Student: The target is the sulfur carrier subunit of molybdopterin synthase from Planctomycetota, and the binder is an antibody Fv.

Target sequence: MPSTLLFFARARDLAGTDRARLEGPPPATVGELRRVLLDRYPALAPIAPHLLIAVNQAYAQDPDSIPDGAEIAVFPPVSGG

Starting design: VH: EVQLVESGGGLIQPGGSLRLSCAASGLTFSDNPMSWVRQAPGKGLEWVSVLIDELAPFYAGSVKGRFTISRDNSKNTLYLQMNSLRAEDTAVYYCARDAILTGLDVWGQGTTVTVSS VL: DIQMTQSPSSLSASVGDRVTITCRASQSVRNYLNWYQQKPGKAPKLLIYAASNLESGVPSRFSGSGSGTDFTLTISSLQPEDFATYYCQQEVQPIHPTFGPGTKVDIK

The two are predicted to dock like this:
Amino acid sequence: MPSTLLFFARARDLAGTDRARLEGPPPATVGELRRVLLDRYPALAPIAPHLLIAVNQAYAQDPDSIPDGAEIAVFPPVSGG
Amino acid sequence: EVQLVESGGGLIQPGGSLRLSCAASGLTFSDNPMSWVRQAPGKGLEWVSVLIDELAPFYAGSVKGRFTISRDNSKNTLYLQMNSLRAEDTAVYYCARDAILTGLDVWGQGTTVTVSS
Amino acid sequence: DIQMTQSPSSLSASVGDRVTITCRASQSVRNYLNWYQQKPGKAPKLLIYAASNLESGVPSRFSGSGSGTDFTLTISSLQPEDFATYYCQQEVQPIHPTFGPGTKVDIK
Repeated sequence: MPSTLLFFARARDLAGTDRARLEGPPPATVGELRRVLLDRYPALAPIAPHLLIAVNQAYAQDPDSIPDGAEIAVFPPVSGG
Repeated sequence: EVQLVESGGGLIQPGGSLRLSCAASGLTFSDNPMSWVRQAPGKGLEWVSVLIDELAPFYAGSVKGRFTISRDNSKNTLYLQMNSLRAEDTAVYYCARDAILTGLDVWGQGTTVTVSS
Repeated sequence: DIQMTQSPSSLSASVGDRVTITCRASQSVRNYLNWYQQKPGKAPKLLIYAASNLESGVPSRFSGSGSGTDFTLTISSLQPEDFATYYCQQEVQPIHPTFGPGTKVDIK
């Protein structure tokens, strides 16, 4: 099943959309998802290593698996200071 | 220094409306989510709403459909429009900066909303 | 929704006592658990984020531990300014964070 990508704040601005579909099976892990996102949305490069990823409305870490058909929310890192 | 100042509280009858404001200085809303948290008299903290960005509001179930969170970037001000107010909405309302995964690190001093007939 | 509980609901303690407060989540919140202090008539103040990290300016007598569903805030030697109500908050859900009901620490 396709996964849904939701982009928020600066991640939305850099991706150029607030939502998209990720066709086919999702990447095996959240860590692999970061690479897939950068490949598809090169403008994310300045923040890609630091994106915050939530899978089905809960924050997830790089080793976590991604269920088929998941809702994946992408948030920018919070600016320091 | 970072400061949040709420205003717009008051006494209102059930079914009435109020708009709360949260004016920020020393921070820019576009960089962080902003939240409203309320506290009924003698009770604990209750999350009310978060604005992830101006296009992404989210609400607690108890207020969804009645409250609207928004912001005006030109005024660096967060709003909470409260409609169809009920007695259980009586509380001190705080705005807070959400530093994502590092908690609500800046809080205002609160504004009091009292809903009674 | 993730339900948060705290134990005890209140306690009385003397200056110098070691105080332990627990927080329990209805499902795993990993380490995305924050602690706040609130004194009467004041706004809450962030103490600890991500279960165990002290916010800047928080005295080292405060510590947090735990992961998953069970968390502890410890005050190693209670000071007069520590009499307050303490709240935990899960932040694993970015769009529905929830607070515990609070633990009131009173002077004995």

Where do they meet?

Tutor: At a hydrophobic patch formed by target F8, L52, Y59, F75 and V78, together with polar R12, Q57, Q61 and D64. Antibody residues carry a VH or VL label, and numbering is sequential along each chain. All structures and outcomes here are model predictions, untested by experiment.

Student: Is the mutant with VH R97F, VH A99G and VL V92L worse at binding than the starting design?

Tutor: Yes, it is predicted to be worse. VL L92 keeps the backbone hydrogen bond to target Y59 and adds contact with A58. The VH positions have little target contact before or after, so the contacts don't explain the decline.

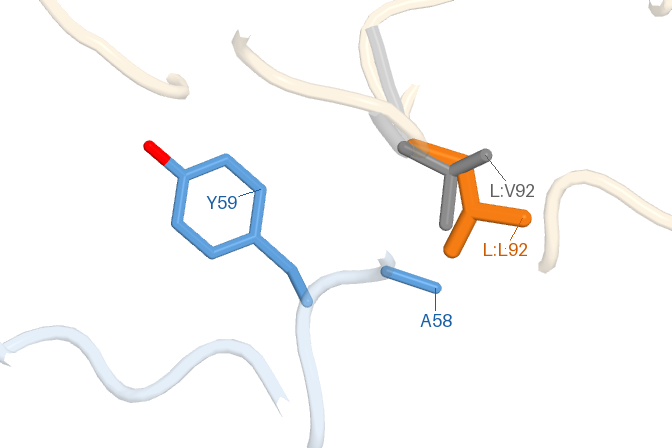
VL V92L beside target A58 and Y59, with the old side chain gray, the new one orange and target residues blue. Throughout, dashed lines are the polar contacts of just the one model drawn; the text counts only contacts that most of the models share.

Student: Would VH N32M, VH D53G and VL Y32E strengthen the grip?

Tutor: No, the predicted grip is far weaker, and the complex cannot be placed reliably. Originally, VH D53 forms a salt bridge with target R12 and a hydrogen bond to the A9 backbone, while VL Y32 engages target Y59 and Q61. Removing those side chains plausibly costs polar anchors on both chains.

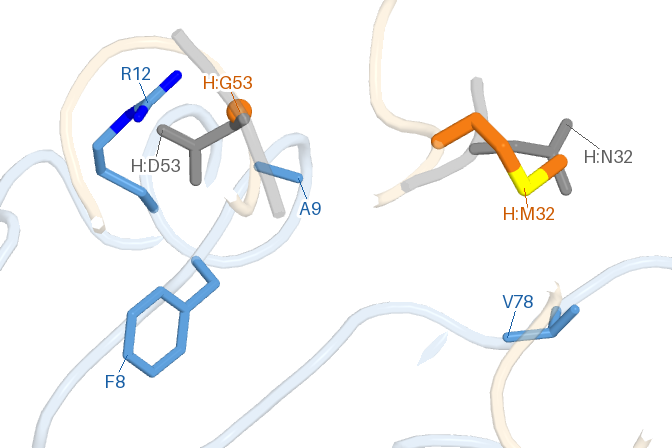
VH D53G and VH N32M with target F8, A9, R12 and V78.

Student: How does VH I100L fare?

Tutor: It fares better in the model and becomes the parent sequence, the base for further mutations. Leucine keeps isoleucine's contacts with target L52 and V78 and also reaches F75. Branching farther from the backbone probably fits this hydrophobic patch better.

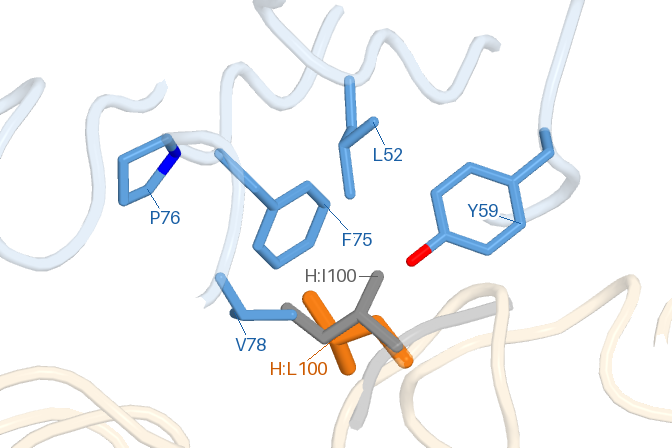
VH I100L among target L52, Y59, F75 and V78.

Student: Is the effect of VL R30Y on affinity positive, negative or null?

Tutor: Negative, by prediction. Tyrosine still touches target Q61 but loses arginine's hydrogen bond to it, and the salt bridge to D64 becomes a hydrogen bond. A positive charge probably suits that acidic neighbor better. VH L100 also loses target F75.

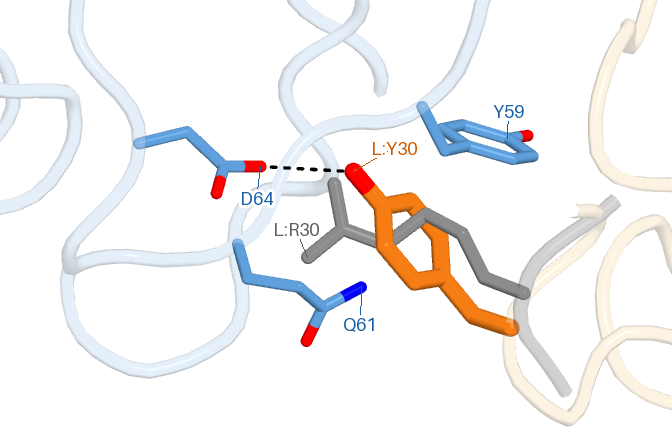
VL R30Y near target Y59, Q61 and D64.

Student: Is the mutant with VH I52F, VL Y32L and VL P94K worse than the parent sequence?

Tutor: Yes, far worse in the model. VH F52 keeps target F75 but loses F8, and VL L32 only grazes target Y59, with no bond to Q61. VL K94 gains target A54 and a backbone hydrogen bond to Q57, and VH R97 reaches target G80. Other contacts with target F8, A9 and Q61 disappear, though, and the losses apparently outweigh the gains.

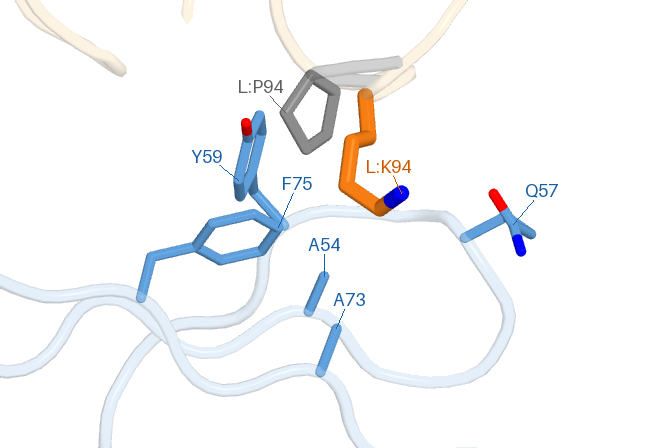
VL P94K with target A54, Q57, Y59 and F75.

Student: Would VL R30L, N31L and Y32H tighten the hold?

Tutor: No, they are expected to weaken it. VL L30 still rests against target Q61, and VL H32 against target Y59, but the hydrogen bonds to Q61 and the salt bridge to D64 are gone. VL L31 makes no lasting contact. Packing alone seems a poor substitute at this polar edge.

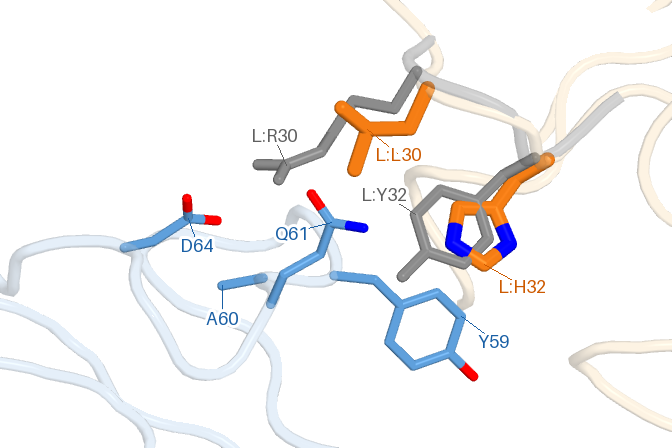
VL R30L and VL Y32H beside target Y59, Q61 and D64.

Student: How does the mutant with VH L55R, P57G and A99L fare?

Tutor: It is predicted to fare better, and all three mutations join the parent sequence. Where alanine only brushes the target, VH L99 lies against V78, S79 and G80. VH R55 still touches target R12 despite their like charges, VH G57 has no stable contact, and VL Y32 loses its bond to target Q61. The leucine's reach is a plausible explanation, but no mutant isolates it.

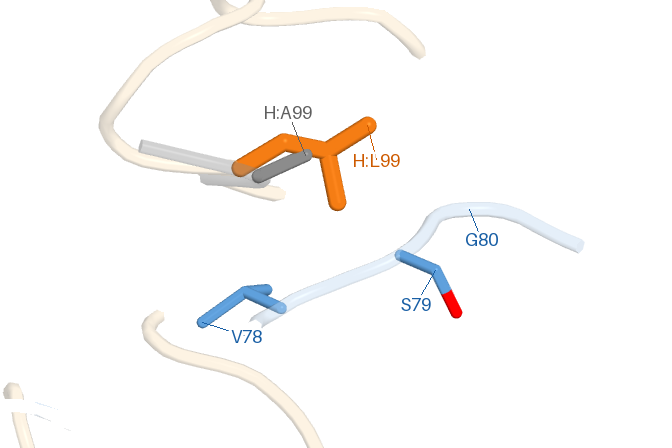
VH A99L beside target V78, S79 and G80.

Student: Is the effect of VH P33A, VL R30Q and VL Y32W positive, negative or null?

Tutor: Strongly negative for computed affinity. VH A33 gives up proline's contact with target V78, and VH L99 loses target V78, S79 and G80. VL Q30 hydrogen-bonds to target Q61 and the Y59 backbone but lacks the salt bridge, while VL W32 merely skims the surface. New contacts from VH L100 and L101 apparently cannot compensate.

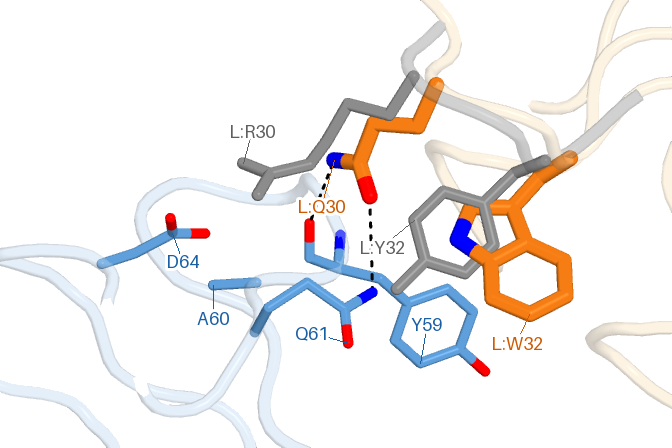
VL R30Q and VL Y32W with target Y59, Q61 and D64.

Student: Does VH L100G bind worse than the parent sequence?

Tutor: Yes, modelled binding is worse. Glycine has no side chain to meet target L52, F75 and V78, and VH L99 also loses target S79. VL Y32 regains its bond to target Q61, but covering the hydrophobic patch seems to matter more.

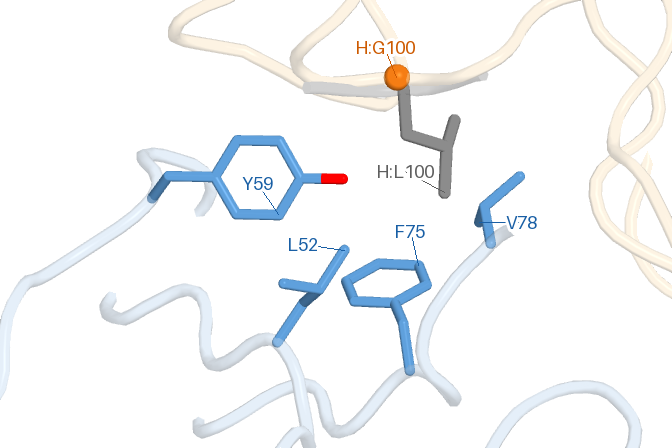
VH L100G among target L52, Y59, F75 and V78.

Student: Would VH D31F strengthen the grip?

Tutor: No, predicted binding stays roughly where it is, so the parent sequence is unchanged. Neither side chain makes a lasting target contact, which probably explains why such different chemistry matters so little.

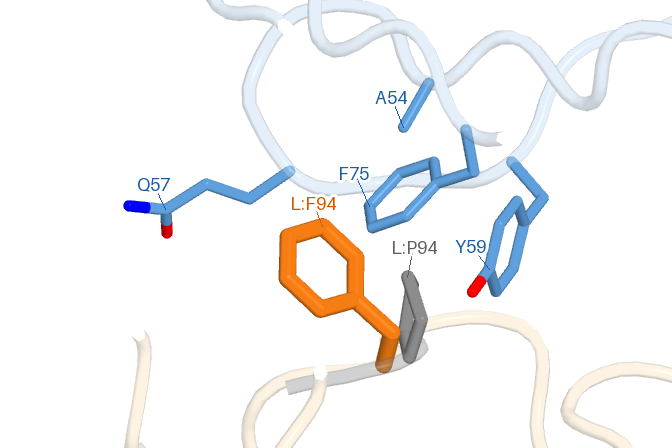
VH D31F, with no target residue near enough to draw.

Student: Briefly, how does VH L101F fare?

Tutor: It fares worse in the prediction. Phenylalanine meets target L52 and Y59 just as leucine does, and the bond from VL Y32 to target Q61 returns, but VH L100 loses target L52. The larger ring may crowd its neighbor.

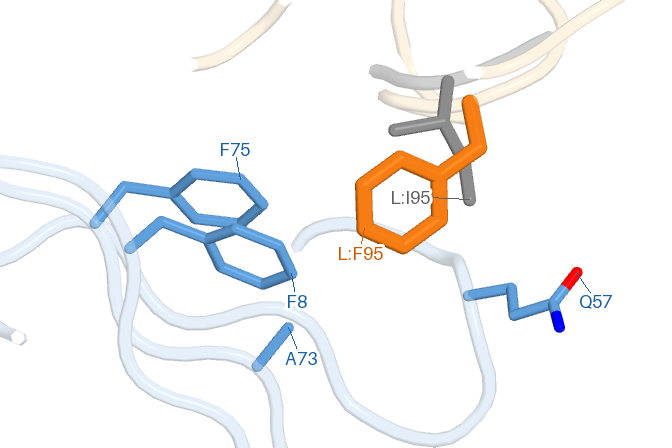
VH L101F beside target L52 and Y59.

Student: That skips ahead. Going back to the parent sequence, what about VH R55Y with VL Y32F and P94F, VL I95F alone, and the other mutants?

Tutor: The order and the figure pairings after VH L100G above are mistaken: the tenth close-up shows VL P94F and the eleventh shows VL I95F. Their mutants come before VH D31F and L101F. VH R55Y with VL Y32F and P94F has a negative predicted effect. VH Y55 keeps target R12, VL F32 adds target Q61 and VL F94 adds target A54 and Q57, while VH L101 loses target L52; the contacts give no clear explanation. VL I95F is predicted to be comparable and is not kept. It trades target Q57 for F8, A73 and F75, perhaps offset by VH R55 losing target R12 and VH L101 losing target L52.

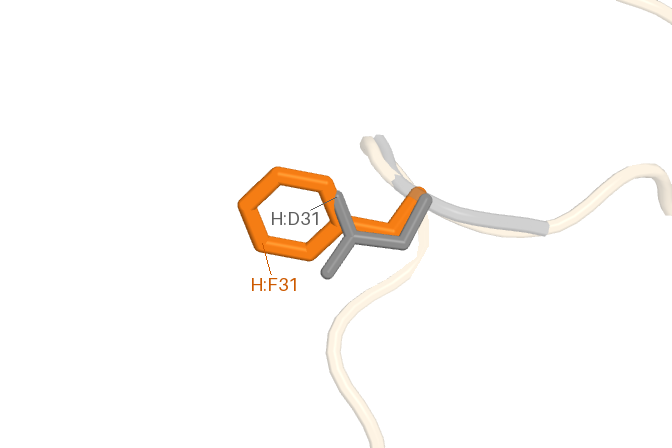
VH D31F, shown without target residues.



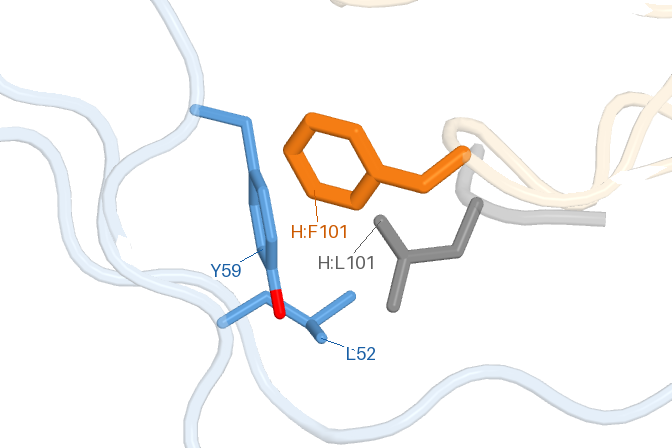
VH L101F with target L52 and Y59.

Student: Would VH P33R, VH F58Y and VL N31D strengthen binding?

Tutor: No, they greatly weaken the modelled grip. VH R33 loses proline's packing against target V78, VH Y58 only brushes target F8, and VH L99 loses target S79 and G80. VL D31 has no stable contact. A long, charged side chain may be ill suited beside this hydrophobic patch, though its effect is not isolated.

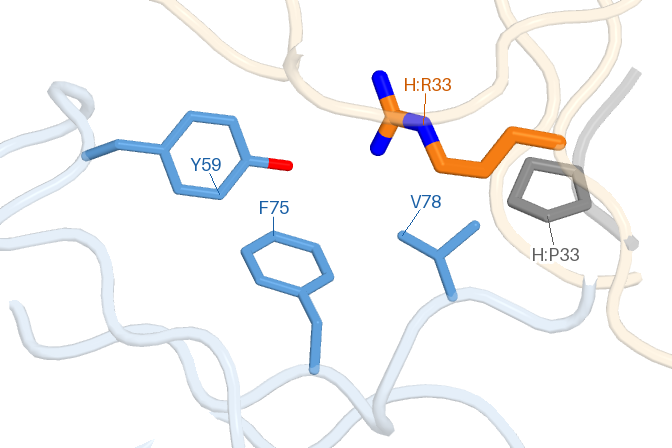
VH P33R near target Y59, F75 and V78.

Student: How does the mutant with VL E91N, V92F and Q93R fare?

Tutor: It is predicted to fare better and becomes the parent sequence. VL F92 keeps the backbone hydrogen bond with target Y59 and now lies against A58 and Y59. VL R93 also meets target A58, while VL N91, like the glutamate, hardly touches target Y59. VL Y32 regains its bond to target Q61. Broader coverage of this loop probably helps, but the credit belongs to the set.

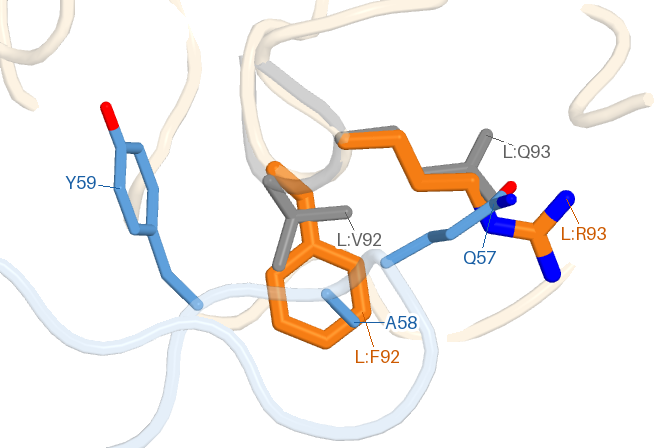
VL V92F and VL Q93R beside target Q57, A58 and Y59.

Student: Which design is best overall?

Tutor: The one carrying VH L55R, P57G, A99L and I100L with VL E91N, V92F and Q93R. It is predicted to be far better than the start, with a confidently modelled interface.

Final design: VH: EVQLVESGGGLIQPGGSLRLSCAASGLTFSDNPMSWVRQAPGKGLEWVSVLIDERAGFYAGSVKGRFTISRDNSKNTLYLQMNSLRAEDTAVYYCARDLLLTGLDVWGQGTTVTVSS VL: DIQMTQSPSSLSASVGDRVTITCRASQSVRNYLNWYQQKPGKAPKLLIYAASNLESGVPSRFSGSGSGTDFTLTISSLQPEDFATYYCQQNFRPIHPTFGPGTKVDIK

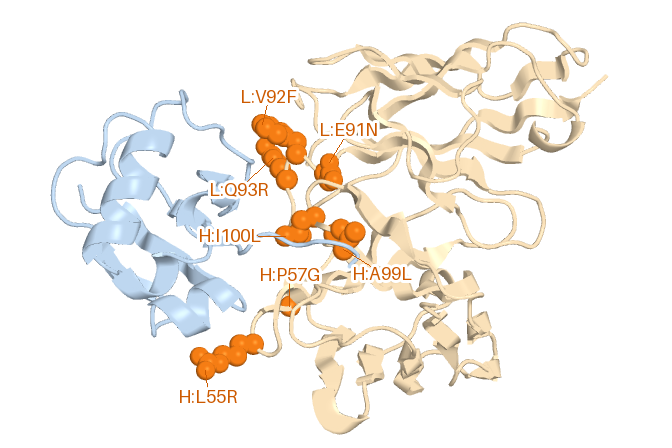
The final complex, with the target pale blue, the binder pale orange and side chains that differ from the start as orange spheres.

Student: So what does this target want from a binder?

Tutor: The predictions favor leucines at VH 99, 100 and 101, covering target L52, Y59, F75 and V78 through G80, with compact VH P33 against target V78. Hydrophobic VH I52 and F58 cover target F8, while aromatic VL Y32 and F92 join VL P94 around target Y59.

At the edges, they favor complementary charges: VH D53 and E54 for target R12, VH R55 for target D18, and VL R30 for target D64. They argue against removing the charge at VL 30, stripping the side chain from VH 100 or putting phenylalanine at VH 101. Replacements of VH P33, VL Y32 and VL P94 also look unfavorable, though they appear only alongside other mutations.